# A nanobody against the aromatic face of an ArnR1-like protein

A protein surface that mixes exposed phenylalanines with charged side chains poses an awkward chemical problem: a binder has to cover the rings without stripping water from charges it cannot satisfy. Our target, an archaeal ArnR1-like winged helix-turn-helix domain-containing protein, offers such a site on a largely helical face and its adjoining tail. The binder is a nanobody of 116 residues.

Target sequence: MVKDYRSKTKIIADILESINQQGHAKPTKILLDANLSYDRLVKYLDMLVEKKLVERVENSETMYVLTEKGLEFLMEYKRFERFAAAFGLRL

Starting nanobody: QLQLVESGGGLVQAGGSMRLSCAASGSIRNDYMGWHRQAPGKQRELVAAIGLVFTIYDDSVKGRFTISRDNTKNTVYLQMNSLKVEDTAVYYCARGTPSSLGFAYWGQGTQVTVSS

Modelled complex:
């Protein structure tokens, strides 16, 4: 088992990117894309919903979508990551 | 027009704390801001940077230094705790934008000296 050396910020960005790519995101796909345990994913998703970066959509199954705030957060993450990389630093 | 003015430097004992301020002559709301330092005989190095949402730190200062901003005062801060003699340097405030790949505007620096 490979330890997760990603920052909390990078993990959040990976989750938001998975949701962005899917549109209406299934938790099982997010789990795979973000390389998380189920328990960790649930905790992150709950926090992201509380902070209004993501919305929970409930029909026959629970799905997730990005809010406008969530998309803005993801886009700013990508811009700052590029800026920081010029100095050899990672978020 | 005046760009960046640092203040708050001086002499401090090892283990102590100090807060640097950087006053900008205009709005920094959409800018990336940073603190660099240059120790005697060394190259200038990035200590911390703050974007619109995120911050980043050099590994040597993580957990000890905190960068913050107050956009209503157009001011950037560097809170330095648990100071070490190795933190002795001239500290420079710097200003860039999300579209730039670096900092274009620099203050004149403030001396921080950490005594044992």
């Amino acid at each position: 088992m490979v330890k997760d050396y990603r920052s909390k910020t990078k993990i959040i960005a990976d989750i938001l990117e998975s949701i962005n790519q899917q549109g209406h995101a299934k938790p099982t796909k997010i789990l795979l894309d973000a390389n998380l345990s189920y328990d960790r994913l649930v905790k992150y998703l709950d926090m992201l919903v509380e902070k209004k970066l993501v919305e929970r959509v409930e029909n026959s199954e629970t799905m997730y979508v990005l809010t406008e705030k969530g998309l803005e957060f993801l886009m700013e993450y990508k811009r700052f990551e590029r800026f920081a990389a010029a100095f050899g630093l990672r978020l | 027009q005046l760009q960046l003015v640092e203040s708050g430097g001086g002499l401090v004992q090892a283990g102590g704390s100090m807060r640097l301020s950087c006053a900008a002559s205009g709005s920094i709301r959409n800018d990336y801001m940073g603190w660099h330092r240059q120790a005697p005989g060394k190259q200038r190095e990035l200590v911390a940077a703050i974007g619109l949402v995120f911050t980043i730190y050099d590994d040597s200062v993580k957990g000890r230094f905190t960068i913050s901003r107050d956009n209503t005062k157009n001011t950037v801060y560097l809170q330095m705790n648990s100071l070490k003699v190795e933190d002795t340097a001239v500290y420079y405030c710097a200003r860039g934008t999300p579209s730039s790949l670096g900092f274009a505007y620099w203050g004149q620096g403030t001396q921080v000296t950490v005594s044992s």

Numbering is sequential along each chain and follows no antibody scheme. Every structure and binding effect here is computed, and none is measured. Each mutant is built on the best design so far, which I call the reference, and is compared with it. Mutations are always in the binder.

## The CDR2 and CDR3 surface

Were the binder to take on p.Phe54Thr and p.Phe103His, the predicted result would be a large loss of binding. In the reference, Phe54 of CDR2 lies against target Thr9, Phe73, Glu76, Tyr77 and Phe80, while Phe103 of CDR3 meets target Phe83 and Phe87. The mutant cannot be placed reliably on the target. Making both positions more polar probably removes hydrophobic packing, though I cannot divide the cost between them.

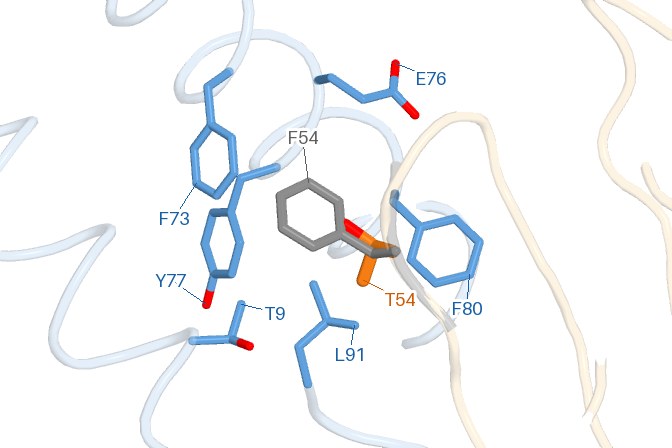
The p.Phe54Thr mutation laid onto the reference pose, with the old side chain gray, the new one orange, and target Thr9, Phe73, Glu76, Tyr77, Phe80 and Leu91 blue. Each close-up shows one of several predicted models, with close polar atoms joined by dashes; the text follows the consensus of the predictions, so the two can differ.

When placed in the reference, p.Ser100Val shifts predicted binding favorably. This CDR3 position only grazes target Phe83, whether it holds serine or valine. A nonpolar side chain may suit the edge of an aromatic patch, but the contacts themselves do not explain the gain. This mutant becomes the reference.

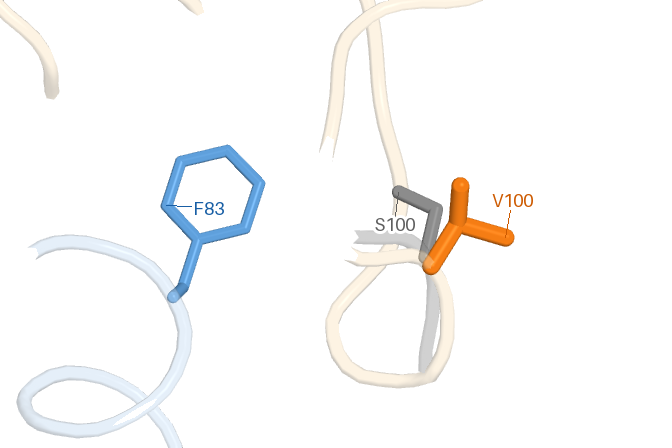
The p.Ser100Val mutation beside target Phe83.

Modeling suggests that with p.Ile56Phe the binder loses much of its affinity. In the current reference, Ile56 of CDR2 nestles among target Phe80, Leu89 and Leu91, where helix and tail come together. With phenylalanine, no trustworthy complex emerges. Both residues are hydrophobic, so I suspect the size and shape of the ring.

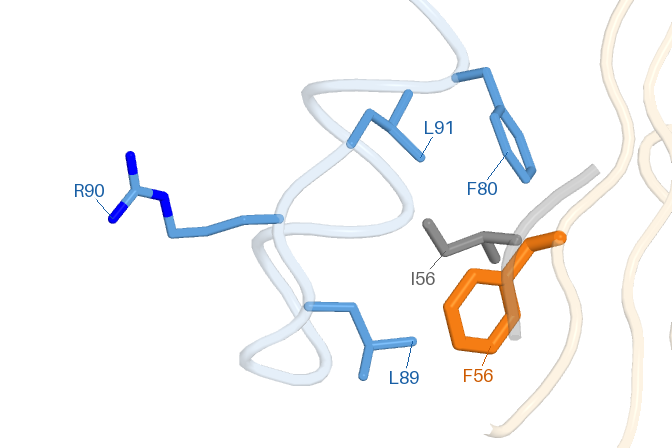
The p.Ile56Phe mutation with target Phe80, Leu89, Arg90 and Leu91.

Our model estimates that p.Ile56Met greatly diminishes binding. Methionine keeps isoleucine's partners and also reaches target Ala84, while binder Leu46 picks up target Leu89. The contacts therefore do not account for the loss. Perhaps a long, flexible chain is costlier to hold in place than a compact, beta-branched one.

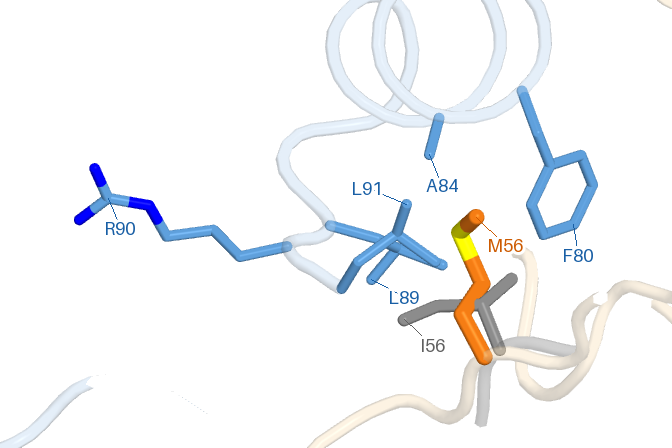
The p.Ile56Met mutation with target Phe80, Ala84, Leu89, Arg90 and Leu91.

## The loops along the target helix

In the mutant carrying p.Tyr32Thr and p.Gly51Leu, predicted binding is far weaker than in the reference. Tyr32 of CDR1 rests against target Glu76, Phe80 and Phe83, with hydrogen bonds to Glu76 and the Phe80 backbone. Gly51 of CDR2 just brushes target Phe80. The mutant has no dependable binding geometry. Threonine lacks tyrosine's reach and leucine may crowd the interface, so either could be responsible.

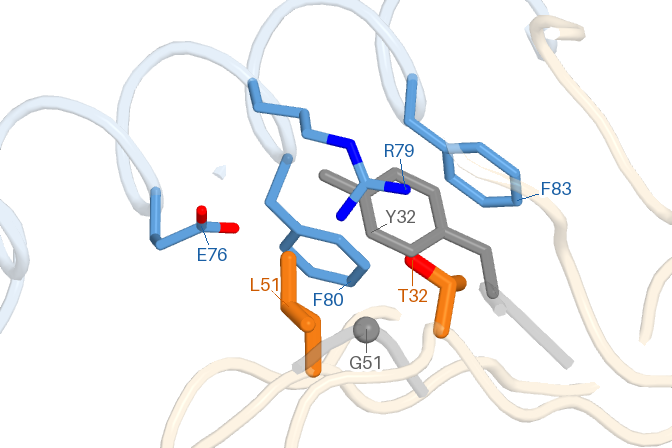
The p.Tyr32Thr and p.Gly51Leu mutations with target Glu76, Arg79, Phe80 and Phe83.

For p.Thr97Gln with p.Phe103Leu, the computed comparison with the reference comes out worse. Within CDR3, Gln97 gives up threonine's glancing contact with target Phe83, while Leu103 still meets target Phe83 and Phe87. New packing by binder Tyr32, His36 and Leu46, on target Arg79, Phe87 and Leu89 respectively, does not compensate. Leucine may match those rings less well than phenylalanine does, but its effect is not isolated.

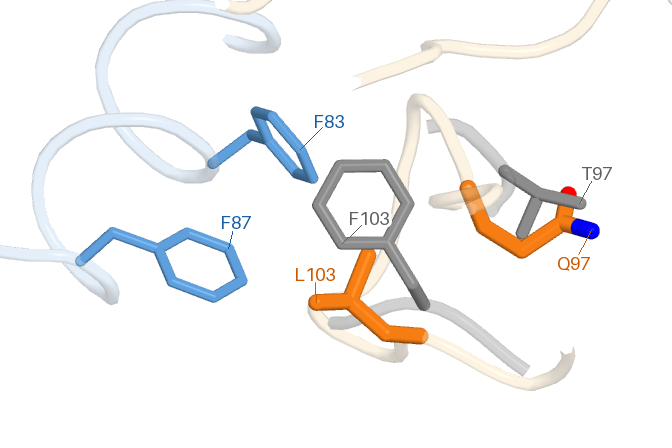
The p.Phe103Leu and p.Thr97Gln mutations with target Phe83 and Phe87.

Were the binder to acquire p.Tyr32Ile and p.Tyr57Asp, we would expect a severe loss of binding. Ile32 lies against target Arg79, Phe80 and Phe83 but loses tyrosine's hydrogen bonds. In CDR2, Asp57 drops a faint contact with target Leu89. The binder gains backbone hydrogen bonds from Asn30 to target Arg79 and from Leu52 to target Glu76, which apparently cannot replace what the tyrosines supplied.

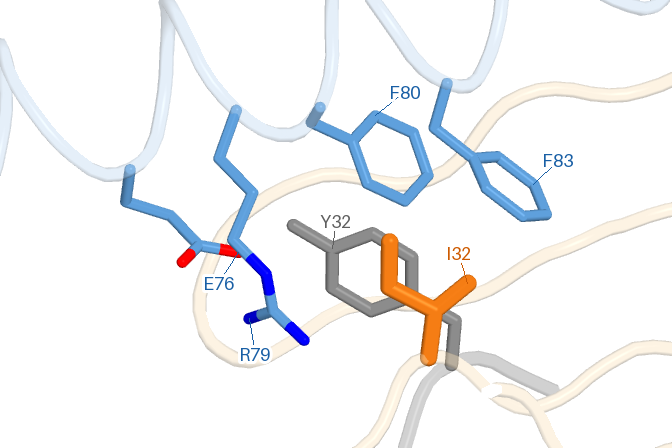
The p.Tyr32Ile mutation with target Glu76, Arg79, Phe80 and Phe83.

Placed alone in the reference, p.Tyr32Asn shifts predicted binding sharply for the worse. The model finds no convincing placement, and here the effect belongs to position 32 alone. Asparagine can form hydrogen bonds, but it is probably too short to reach target Glu76, and it has no ring to lay against target Phe80 and Phe83.

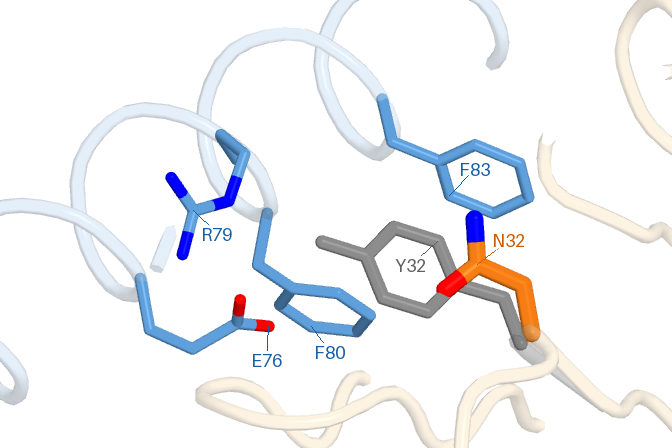
The p.Tyr32Asn mutation laid onto the reference pose, with target Glu76, Arg79, Phe80 and Phe83.

## The periphery and the central patch

Modeling suggests that with p.Arg29Ser and p.Ala104Asp the binder gains affinity. Neither position, in CDR1 and CDR3 respectively, holds a lasting contact with the target before or after. Elsewhere, binder Tyr32 now touches target Arg79, binder Leu46 meets target Leu89, and binder Ala49 meets target Phe80. The effect looks indirect: the loops may settle differently, or a more negative binder may better suit the site's arginines. Both mutations pass into the reference, their separate contributions unknown.

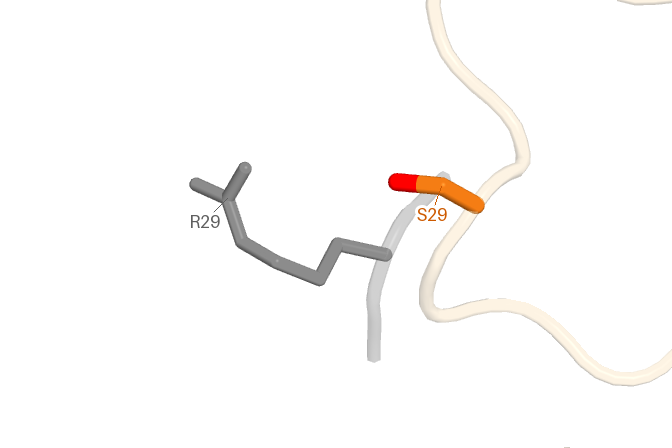
The p.Arg29Ser mutation, with no target residue near enough to be drawn.

Our model estimates that p.Tyr32Asn with p.Tyr57Asn strongly diminishes binding. Asn32 stays against target Phe80 and Phe83 but loses Arg79 and Glu76, including the hydrogen bond. Asn57 skims target Leu89 much as tyrosine did, and binder Ala49 leaves target Phe80. Given its earlier effect alone, the change at position 32 could be enough to explain this.

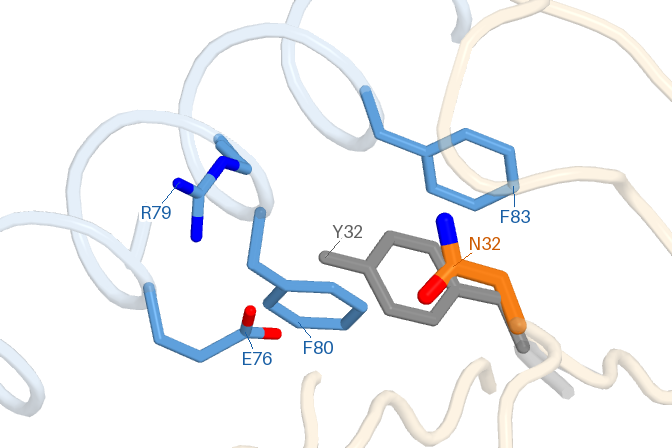
The p.Tyr32Asn mutation beside target Glu76, Arg79, Phe80 and Phe83.

With p.Ile56Phe made on this newer background, modeled binding is again far weaker than in the reference. Ile56 here contacts target Phe80, Ala84, Leu89, Arg90 and Leu91, whereas the mutant cannot be positioned with confidence. The same result on two backgrounds strengthens the inference that a ring fits poorly here.

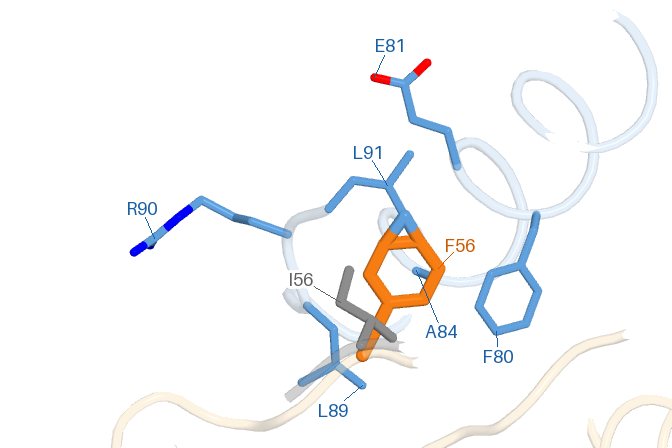
The p.Ile56Phe mutation with target Phe80, Glu81, Ala84, Leu89, Arg90 and Leu91.

## The arginine edge and the neighboring rings

For p.Pro98Ser against the reference, predicted binding is about equivalent. Pro98 of CDR3 sits on target Phe83, while serine contacts target Arg79 instead. Binder Tyr32 lets go of that arginine, and binder Asp58 of target Leu89, so these contacts seem dispensable or replaceable. The reference keeps its proline.

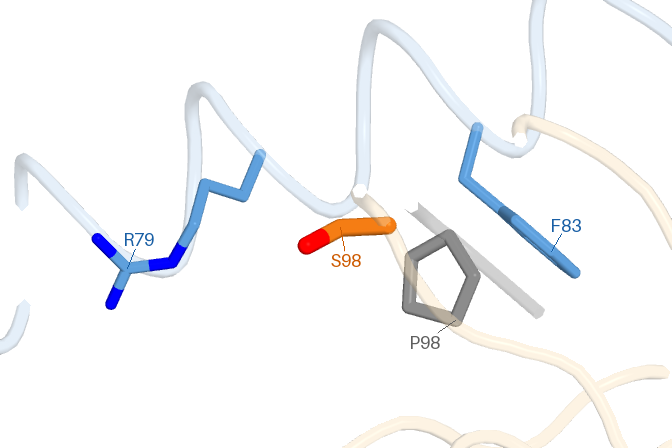
The p.Pro98Ser mutation with target Arg79 and Phe83.

Were the binder to take on p.Gly51Asn and p.Tyr57Trp, the predicted result would be a large loss of binding. The original CDR2 residues make only marginal contact, with target Phe80 and Leu89 respectively, yet the mutant yields no reliable complex. Lost contacts explain little here. Glycine may permit a backbone shape the loop needs, or either larger residue may crowd its neighbors.

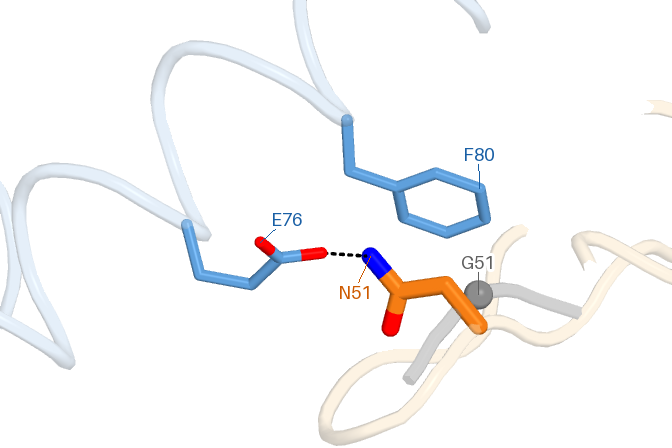
The p.Gly51Asn mutation with target Glu76 and Phe80.

Introduced into the reference, p.Pro98Tyr shifts computed binding unfavorably. Tyrosine trades target Phe83 for Arg79 and Arg82, and hydrogen bonds to the latter. Meanwhile binder Tyr32, Ala49 and Asp58 lose target Arg79, Phe80 and Leu89 respectively. Since serine is tolerated, I suspect that the added bulk shifts the binder and costs more than the new hydrogen bond returns.

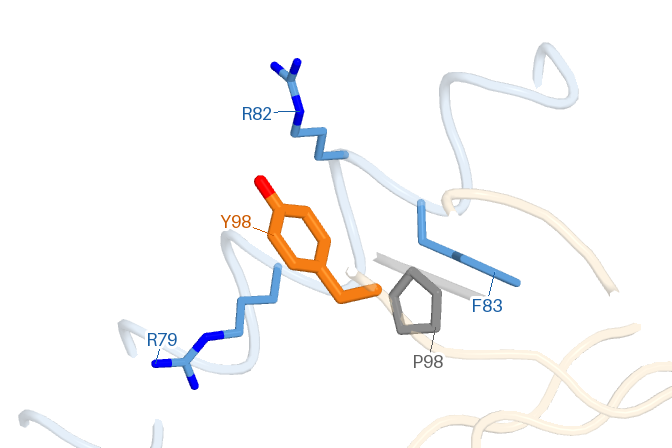
The p.Pro98Tyr mutation with target Arg79, Arg82 and Phe83.

Modeling suggests that with p.Tyr32Trp and p.Phe103Tyr the binder loses a great deal of affinity. Both positions stay aromatic, but the pose becomes uncertain. Tryptophan is larger and lacks tyrosine's hydroxyl for target Glu76, while Tyr103 would bring a polar group toward target Phe83 and Phe87. Either could spoil the fit.

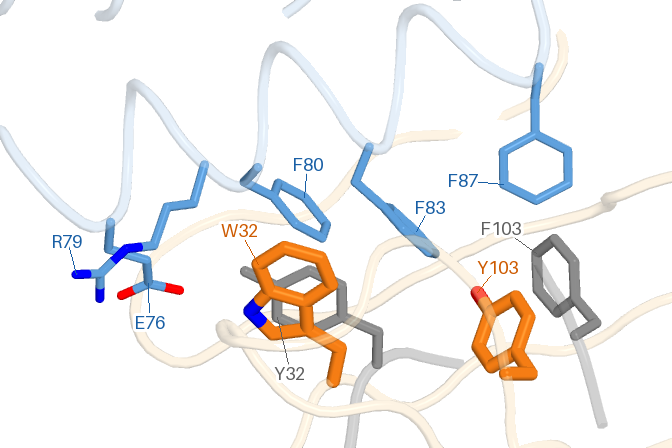
The p.Tyr32Trp and p.Phe103Tyr mutations with target Glu76, Arg79, Phe80, Phe83 and Phe87.

Our model estimates that p.Pro98Arg diminishes binding. The new arginine leaves target Phe83 and lies against target Arg79, bringing positive charges together. Binder Tyr32 loses its contact with Arg79, but that also happens with the tolerated serine. Repulsion, together with bulk as suspected for tyrosine, is the likelier cause.

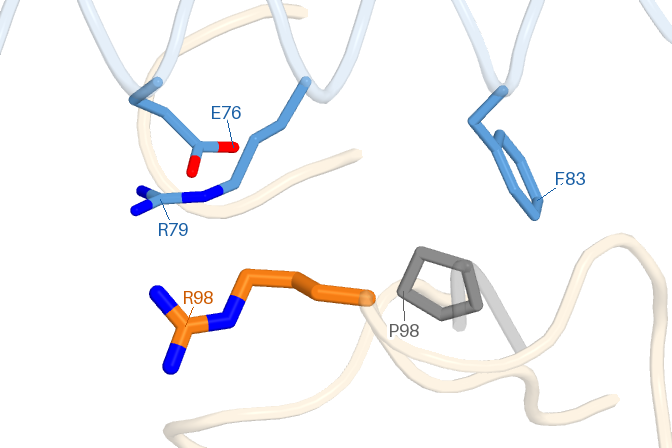
The p.Pro98Arg mutation with target Glu76, Arg79 and Phe83.

## Between the target helix and its tail

In the mutant carrying p.Gly51Tyr and p.Gly102Met, predicted binding is far weaker than in the reference. Tyr51 now presses on target Phe80, while position 102 of CDR3 still only skirts target Phe83 and Phe87. Binder Ile56 gains target Glu81, and binder Asp59 forms a salt bridge with target Arg90. However, binder Tyr32 loses target Glu76, hydrogen bond included, as well as Arg79. The new ring may displace Tyr32, although the methionine could share the blame.

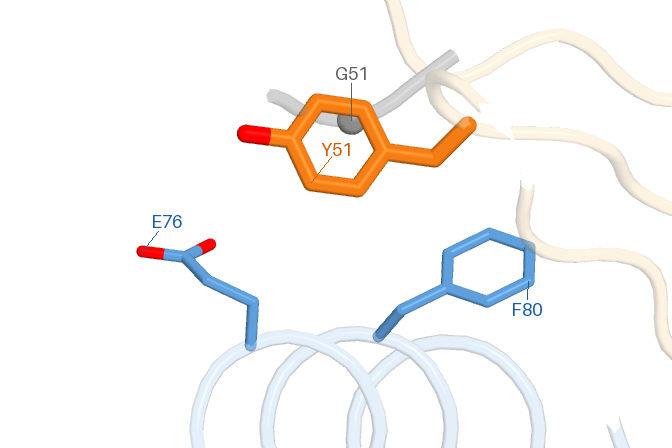
The p.Gly51Tyr mutation with target Glu76 and Phe80.

For p.Ile56Val against the reference, predicted binding is better. Valine is one carbon smaller yet keeps target Phe80, Ala84, Leu89, Arg90 and Leu91, and binder Phe54 now reaches Leu91 too. Taken with the phenylalanine and methionine mutants, this suggests a tight space in which a small, beta-branched residue lets CDR2 settle closer. The mutation is kept.

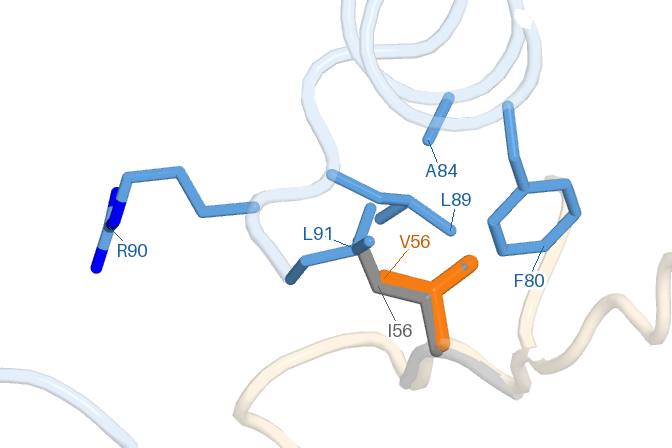
The p.Ile56Val mutation with target Phe80, Ala84, Leu89, Arg90 and Leu91.

## The whole interface

The best design combines p.Arg29Ser, p.Ile56Val, p.Ser100Val and p.Ala104Asp. It is predicted to bind far better than the starting nanobody, and its interface is modeled with confidence.

Final nanobody: QLQLVESGGGLVQAGGSMRLSCAASGSISNDYMGWHRQAPGKQRELVAAIGLVFTVYDDSVKGRFTISRDNTKNTVYLQMNSLKVEDTAVYYCARGTPSVLGFDYWGQGTQVTVSS

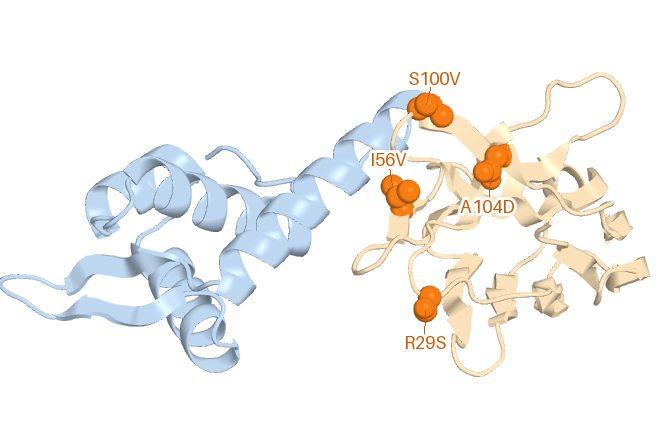
The final complex, with the target pale blue, the binder pale orange, and side chains that differ from the start as orange spheres.

The predictions favor a binder that covers target Phe80, Phe83 and Phe87 with closely fitted hydrophobic side chains while offering target Glu76 a hydrogen bond. The clearest preferences are tyrosine at binder position 32, which supplies both ring and hydroxyl, and a small branched residue at 56, with valine the best of those tried. Phenylalanines at binder positions 54 and 103 and glycine at 51 also look worth keeping, though that evidence comes from paired mutations.

Around this core, the predictions favor binder Val100 and the combination of Ser29 with Asp104. They argue against long or aromatic side chains at 56, bulky or positive ones at 98 beside target Arg79, and changes that pull Tyr32 away from target Glu76, even when new contacts appear elsewhere.